Reading an antibody interface on a winged-helix transcriptional regulator

The target is a winged helix-turn-helix transcriptional regulator from Eubacteriales, a member of a fold best known for binding DNA. The binder is an antibody Fv, one heavy and one light variable domain, and residues are numbered sequentially along each chain. Everything said here about structure and binding comes from computer prediction, not from measurement, so whether any of these designs really binds is unknown.

Target sequence: MNYIKLNKDINEVSINGKNISLTNQEAALLEALMENPDTTLSRDSLLKDVWGYKSAGVTRTVDVHIQRLRRKIGTDMIETVHRCGYRLNLDPS

Starting design, heavy chain then light chain: VH: EVQLQQSGPELVKPGASVKMSCKASGYTLNINPIHWVKQKPGQGLEWIGYIKPVYGSTKYNEKFKGKATLTSDKSSSTAYMELSSLASEDSAVYYCARYNIDGGDDYWGQGTLVTVSA VL: NIMMTQSPSSLAVSAGEKVTMSCKSSQSLYYDDEDEQYLAWYQQKPGQSPKLLIYWASNRYSGVPDRFTGSGSGTDFTLTISSVQAEDLAVYYCHQDYKGFTFGGGTKLEIK

Structure prediction before any mutation:
């Protein structure tokens, strides 16, 4: 099981004692996943909870930020649940 | 239409505390962070912190830790900021806002004037 | 912490003139795998709340006149007003939300 600790005040995550700097949006996305540890969060839920409604035509996707977060914290920490969304996985086999 | 209505002006003595409100209407307050911003008379904008009402989670500018406390009441769609141990440098207009620069949201309250006077 | 520095602190011009103002960040606001610049410009007229003018460095917010143009990348950003109008009397702030949340010190625009 991986040990993960998010310090939101400095946008830093510690994973098994290693510290990694995050952007505001990466930290917000990770926070949403950590606050729902046994729940698959849909793309629509994450878009709403992390990005809010957008009145301009700007398209940024949950998928792009999941990819960014995976590059920083490891590809096995965030599980894609096919056709459902994303879930944090602290115990990848 | 989205609106943020802030509580009225406050005249307070040094050492006291004040709690101001920011009531949202025209959308569900439970999702997006509500930001708080300070502006001293004739000076610039300074970010204080935000609260995400659904989770009650907060983030603070280090400068305002211990000075500001952010809370919310989901049932009334209202966010609150309490300022403690007031001093003359706390005299300012305080804004609540729902904004982000990646999606173009731009909703600001009208501001709450706090005057700290002996 | 990302620091934001605006210059000049104030300027005065005649109506119809072109104005430029600068914003510099202490760290790059550019995300390296997308065309994302985490920089906005706000206008604050006397006695009013701030209003968004430009987001993502160069995108005009809804209802903003096309005389307002944002440009720049990375750490160096510029707001340009191509033909200043009397109603443009305001303080202009840049703002970053890449890491933390920081406003610049502002540039006060006066009309002679």
């Amino acid at each position: 099981m991986n040990y993960i600790k998010l310090n939101k005040d400095i946008n830093e995550v510690s994973i098994n004692g290693k510290n990694i700097s995050l952007t505001n949006q990466e930290a917000a996305l990770l926070e949403a996943l950590m606050e729902n540890p046994d729940t698959t969060l849909s793309r629509d839920s994450l878009l709403k909870d992390v990005w809010g409604y957008k009145s301009a035509g700007v398209t940024r996707t949950v998928d792009v930020h999941i990819q960014r977060l995976r590059r920083k914290i490891g590809t096995d920490m965030i599980e894609t649940v096919h056709r459902c969304g994303y879930r944090l996985n602290l115990d990848p086999s | 239409e989205v609106q943020l209505q802030q509580s009225g002006p406050e005249l307070v003595k040094p050492g006291a505390s004040v709690k101001m409100s920011c009531k949202a209407s025209g959308y569900t307050l439970n999702i997006n962070p509500i930001h708080w911003v300070k502006q001293k008379p004739g000076q610039g904008l300074e970010w204080i912190g935000y609260i995400k009402p659904v989770y009650g989670s907060t983030k603070y500018n280090e400068k305002f830790k211990g000075k500001a406390t952010l809370t919310s009441d989901k049932s009334s769609s209202t966010a609150y900021m309490e300022l403690s141990s007031l001093a003359s440098e706390d005299s300012a207009v305080y804004y609540c806002a729902r904004y982000n620069i990646d999606g173009g949201d731009d909703y600001w309250g009208q501001g709450t004037l706090v005057t700290v006077s002996a | 912490n990302i620091m934001m520095t605006q210059s000049p602190s104030s300027l005065a011009v005649s109506a119809g003139e072109k104005v430029t103002m600068s914003c510099k960040s202490s760290q790059s606001l550019y995300y390296d795998d997308e065309d994302e610049q985490y920089l906005a410009w706000y206008q604050q007229k006397p006695g009013q709340s701030p209003k968004l003018l430009i987001y993502w460095a160069s995108n005009r917010y809804s209802g903003v006149p096309d005389r307002f143009t944002g440009s720049g990348s990375g750490t160096d950003f510029t707001l340009t007003i191509s033909s200043v109008q009397a109603e443009d009397l305001a303080v202009y702030y840049c703002h970053q939300d890449y890491k933390g949340f920081t406003f610049g010190g502002g540039t006060k625009l006066e009309i002679k």

In its modelled pose, the starting design sits across a patch built from target helices, strands and loops. The heavy chain covers one side. I31 in its first loop rests on target K48 and D49, K52 in the second loop forms a salt bridge with E31, and K59 and K65 reach the K8–D9 stretch, where K65 pairs with D9. The light chain covers the other side. Y31 in its first loop lies against T23, E26 and R68, while the acids D33 and E36 face the basic R68, with D33 also pairing with R71. The light third loop runs along N24, held largely by hydrogen bonds from its own backbone. This design is the first reference, and each trial is compared with the best design so far.

The first trial combines heavy D102W with light F101Y. Heavy D102, in the third loop, sits near target W51 and K54 with little real contact, and light F101 lies against N24. The pair scores above the reference and replaces it. W102 now packs against W51 and Y53, while Y101 keeps its place on N24. A likely reason is that a large aromatic side chain suits a spot lined with aromatic residues, although the trial does not separate the two substitutions.

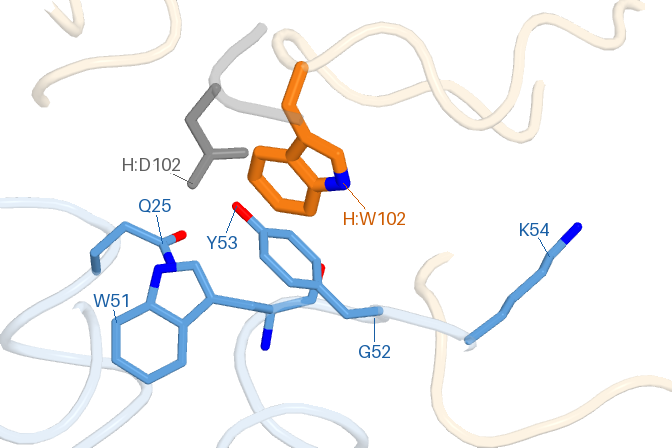
Heavy D102W, with target residues Q25, W51, G52, Y53 and K54; the old side chain is gray, the new one orange and the target's residues blue. Dashes in these pictures mark polar contacts in a single prediction; only those that persist from model to model count as bonds in the text.

The next trial brings light W56R and light G100H. W56, in the second light loop, has no lasting contact with the target, and G100 offers only a backbone hydrogen bond to N24. This design also scores above the reference and takes its place. R56 still finds no partner, whereas H100 keeps the bond to N24 and lays its ring against I10 and N11. Heavy S57 also gains hydrogen bonds to K8 and E31. The contacts point to H100 as the likelier source of the gain, since it adds surface where glycine has none, but R56 was not tested apart from it.

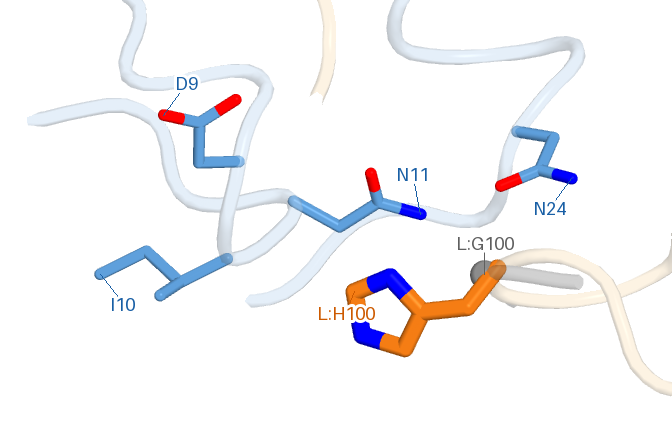
Light G100H, with target residues D9, I10, N11 and N24.

Trial 3 changes two neighbors in the first light loop, Y31N and E34Q. In the reference, Y31 covers T23, E26, H65 and R68 and hydrogen-bonds to E26, while E34 bonds to T61 and rests on T61 and V64. The variant scores below the reference, which stays. N31 holds on only to R68, partly through its backbone, and Q34 loses steady contact altogether. The small asparagine probably cannot cover what the tyrosine ring did, though the loss at 34 may matter as much.

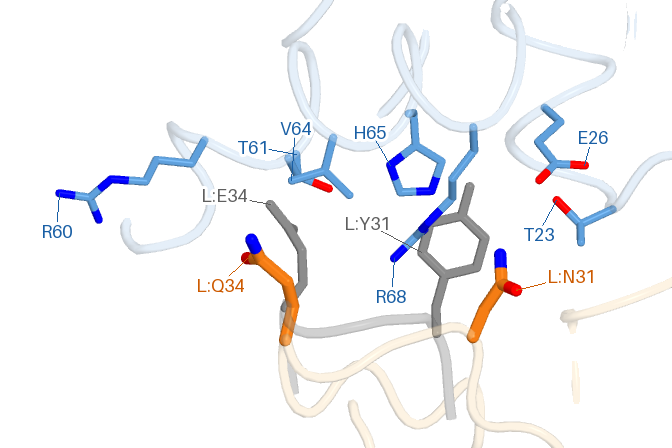
Light Y31N and E34Q, with target residues T23, E26, R60, T61, V64, H65 and R68.

In trial 4, heavy S57A removes the hydroxyl that bonds to K8 and E31, and light Y31L replaces the same broad tyrosine with an aliphatic side chain. The result falls far below the reference, which is kept. A57 merely sits near K8 and E31, and L31 still touches H65 and R68 but loses T23 and E26. Both substitutions give up hydrogen bonds to a polar surface, which plausibly explains the drop without showing which one weighs more.

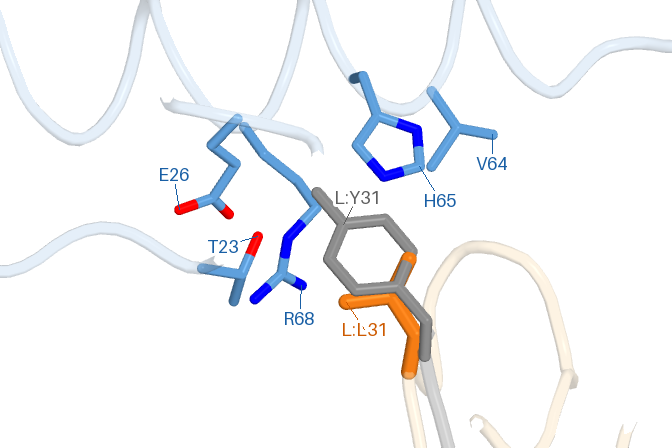
Light Y31L, with target residues T23, E26, V64, H65 and R68.

Trial 5 works in the third light loop, with Y98G and H100T. Y98 rests on T23 and shares a backbone-to-backbone hydrogen bond with N24, and H100 covers I10 and N11. The variant lands far below the reference, so nothing is carried forward. Both backbone bonds to N24 survive, but the side-chain contacts with T23, I10 and N11 are gone. The inference is that the backbone bonds are not enough by themselves and that the loop also needs its ring-bearing side chains.

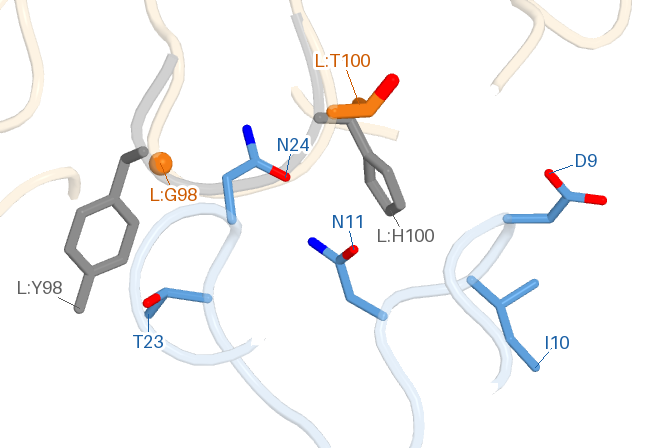
Light H100T and Y98G, with target residues D9, I10, N11, T23 and N24.

Light E36L and light Y98H come together in trial 6. E36 has no steady contact in the current reference, and Y98 does the work just described. This pair, too, scores far below the reference, which remains. Yet L36 now touches V64, and H98 retains both the contact with T23 and the backbone bond to N24. The contacts at the two changed positions therefore do not explain the fall. What does disappear is nearby, where light E34 lets go of T61 and V64.

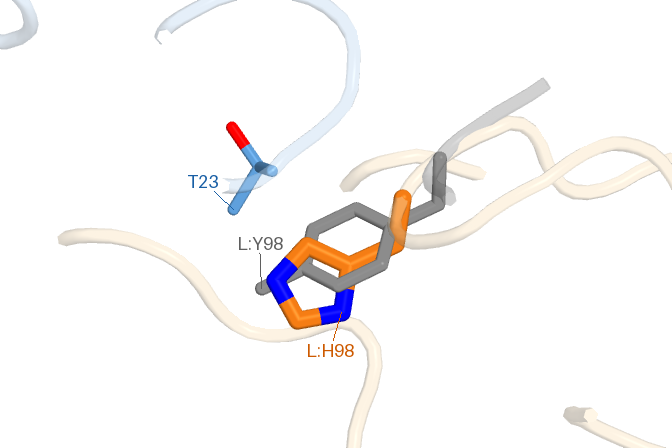
Light Y98H, with target residue T23.

Trial 7 pairs heavy Y55L with light Y38E. Heavy Y55 lies against E31 and E35 on a target helix, and light Y38 packs on Q25 and hydrogen-bonds to H65. The predicted outcome is far below the reference, which holds. L55 makes no steady contact, and E38 stays only loosely near Q25. Each tyrosine offered both a ring and a hydroxyl, and neither replacement offers both, which probably accounts for the lost contacts. The two effects cannot be told apart.

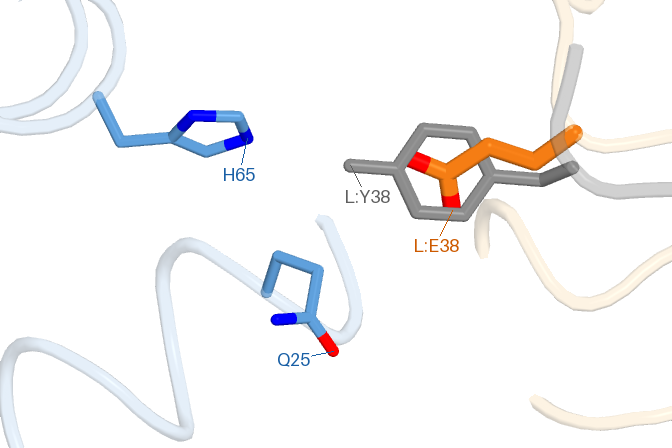
Light Y38E, with target residues Q25 and H65.

Trial 8 makes two conservative exchanges, heavy K52R and light E34D. K52 forms the salt bridge with E31 while sitting near the like-charged K8, and E34 bonds to T61 and touches T61 and V64. The design scores above the reference and becomes the new one. R52 keeps the same charge relations, and D34 holds on to T61 but gives up V64, which light D33 now touches instead. Heavy N32 also gains a hydrogen bond to the backbone of K48, and heavy Y55 gains one to N36. Preserved charge at both positions fits the result, but the contacts do not show which exchange brings the gain.

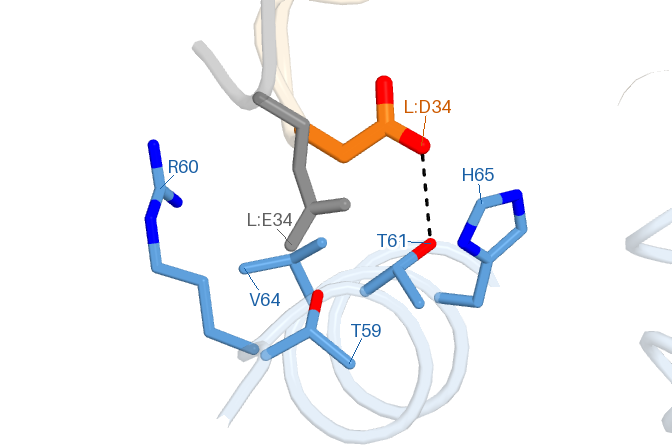
Light E34D, with target residues T59, R60, T61, V64 and H65.

In trial 9 the first light loop changes again, through Y31S and D33Q. Y31 still spans T23, E26, H65 and R68, and D33 forms salt bridges with R68 and R71 while resting on V64 and R68. The variant scores far below the reference, which stays in place. S31 is left only near R68, and Q33 keeps V64 and a hydrogen bond to R68 but has no charge to pair with the arginines. Losing a broad ring and a negative charge together is a reasonable explanation.

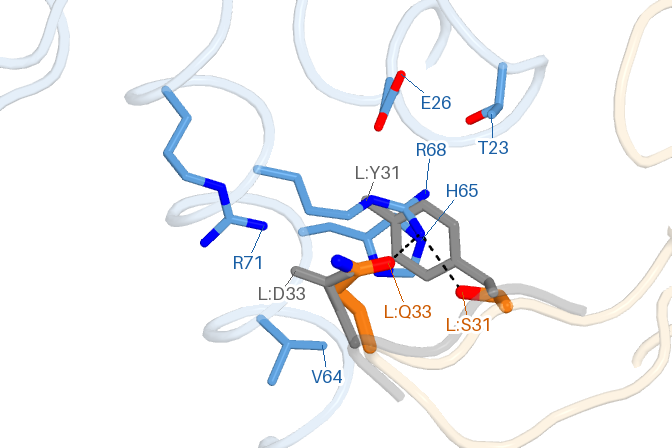
Light D33Q and Y31S, with target residues T23, E26, V64, H65, R68 and R71.

Trial 10 takes two light positions back to their starting residues, D34E and H100G. D34 bonds to T61, and H100 covers I10 and N11 as well as bonding to N24 through its backbone. The variant scores below the reference, which is retained. E34 finds no steady contact here, and G100 keeps only the backbone bond. Heavy W102 gains contact with Q25, evidently without making up the difference. The likeliest cause is the surface lost at 100 and the bond lost at 34, in unknown proportion.

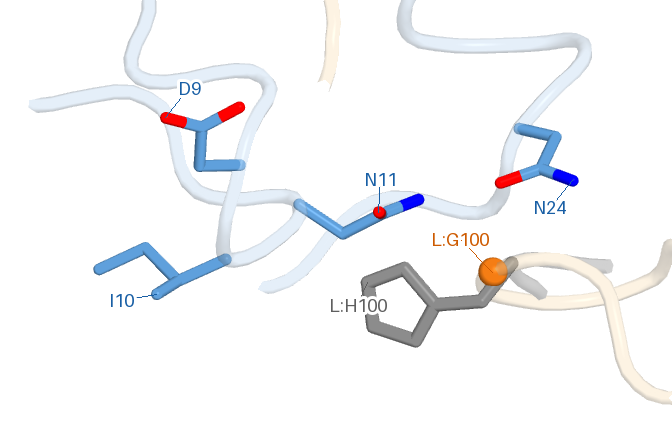
Light H100G, with target residues D9, I10, N11 and N24.

Trial 11 moves to the second heavy loop with S57N and T58Q. S57 hydrogen-bonds to K8 and E31, and T58 only skirts K8 and D9. The pair scores below the reference, so the reference stands. On paper the new contacts look richer: N57 bonds to K8, E31 and E35, and Q58 adds a backbone bond to K8. Losses elsewhere, including the packing of heavy Y50 on K8, may contribute, but the contacts do not settle the matter.

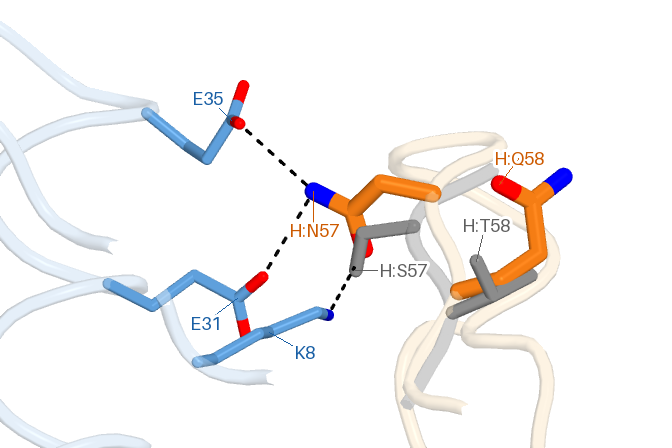
Heavy S57N and T58Q, with target residues K8, E31 and E35.

Heavy T58A and light D32S make up trial 12. T58 has the same slight contact as before, and D32 forms a salt bridge with R68. The design scores about level with the reference, which is kept. A58 sits much as threonine did, and S32 is merely close to R68. Light D33 still offers a negative charge to R68 and R71, which may be why losing the one at 32 costs little.

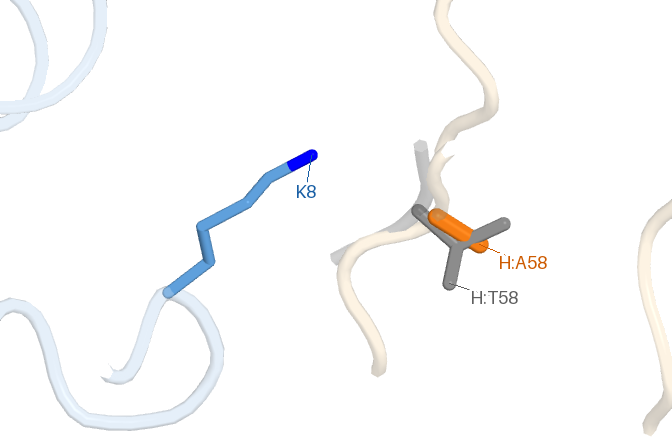
Heavy T58A, with target residue K8.

Trial 13 puts two tyrosines into the third heavy loop, N100Y and D105Y. N100 lies close to W51 and G52 without firm contact, and D105 forms a salt bridge with K54. The outcome is far below the reference, which remains. Y100 does pack on G52, Y53 and K54, but Y105 has no steady contact and the salt bridge is gone. Heavy N32 also loses its bond to K48. Added aromatic surface evidently does not rescue this pair, and the lost charge pairing is a plausible part of the cost.

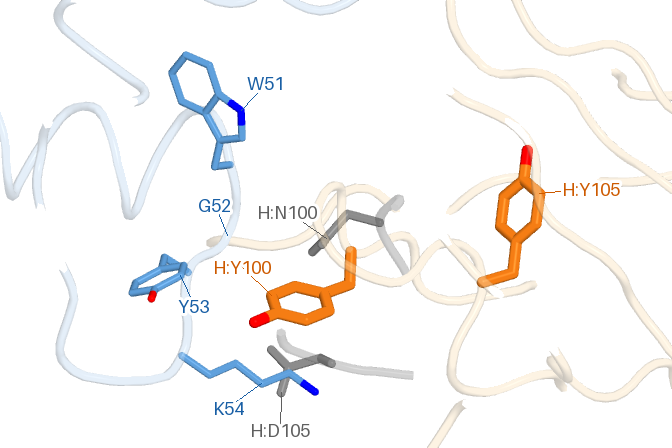
Heavy N100Y and D105Y, with target residues W51, G52, Y53 and K54.

Trial 14 joins heavy T58H to light K99T. T58 again has only slight contact with K8 and D9, while K99 rests on N11 and hydrogen-bonds to S21. The variant comes out about level with the reference, which does not change. H58 gains nothing, and T99 exchanges the bond to S21 for one to N11. One polar contact replacing another is consistent with so small an effect.

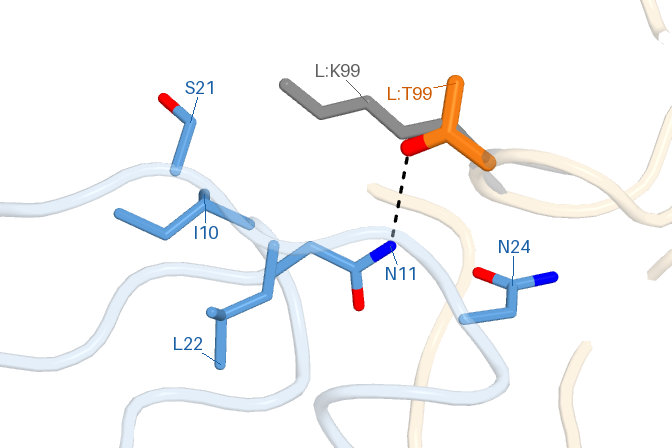
Light K99T, with target residues I10, N11, S21, L22 and N24.

Trial 15 trims two heavy residues, N32S and N100G. N32, in the first loop, hydrogen-bonds to the backbone of K48 and G52, and N100 sits lightly against W51 and G52. The variant scores far below the reference. Its predicted placement on the target is too uncertain to read contacts from, so the cause stays open. Losing the reach of N32 is one possibility, and added flexibility from glycine is another.

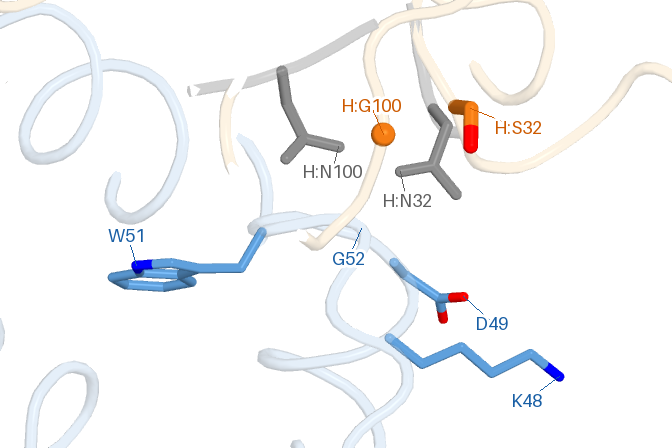
Heavy N32S and N100G, laid onto the earlier design's pose, with target residues K48, D49, W51 and G52.

The best design is therefore the one from trial 8, which is predicted to be far better than the start. It carries heavy K52R and D102W, and light E34D, W56R, G100H and F101Y.

Final design, heavy chain then light chain: VH: EVQLQQSGPELVKPGASVKMSCKASGYTLNINPIHWVKQKPGQGLEWIGYIRPVYGSTKYNEKFKGKATLTSDKSSSTAYMELSSLASEDSAVYYCARYNIWGGDDYWGQGTLVTVSA VL: NIMMTQSPSSLAVSAGEKVTMSCKSSQSLYYDDDDEQYLAWYQQKPGQSPKLLIYRASNRYSGVPDRFTGSGSGTDFTLTISSVQAEDLAVYYCHQDYKHYTFGGGTKLEIK

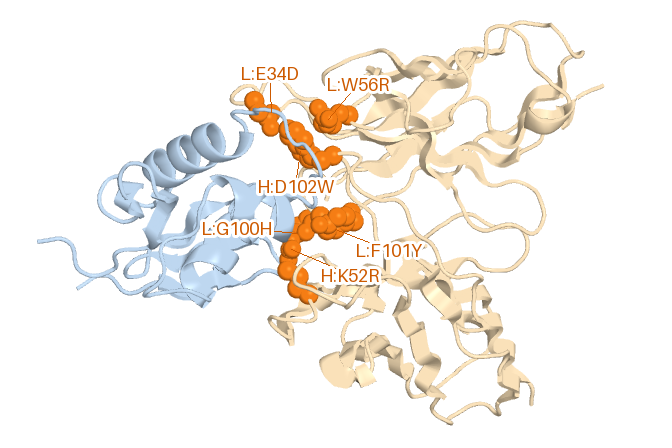
The whole final complex, target in pale blue and binder in pale orange, with the side chains that differ from the start shown as orange spheres.

What the predictions favor on this target is a broad, mostly polar grip with aromatic side chains at a few places. On the light chain, position 31 calls for tyrosine: asparagine, leucine and serine all appear in weaker designs, though always beside a second substitution. Position 33 favors an acid facing R68 and R71, and position 34 a short acid that reaches T61. Position 98 favors tyrosine over T23, and position 100 favors histidine over I10 and N11, since both glycine and threonine there accompany a loss. Tyrosine at 38 also looks worth keeping.

On the heavy chain, the predictions favor a basic residue at 52 opposite E31, serine at 57 between K8 and E31, tyrosine at 55 against the E31–E35 helix, and tryptophan at 102 beside W51 and Y53. Asparagine at 32 and aspartate at 105, opposite K54, also seem best left alone, as does asparagine at 100, where both a larger and a smaller residue came with large losses. There is more freedom at heavy 58, where alanine and histidine were tolerated, and at light 32 and 99.

The things to avoid are stripping rings from the light loops, removing charges that face an opposite charge, and trusting a longer list of contacts by itself, since several designs gained contacts and still scored lower. Because every trial changed two residues at once, each of these preferences is best confirmed with single substitutions.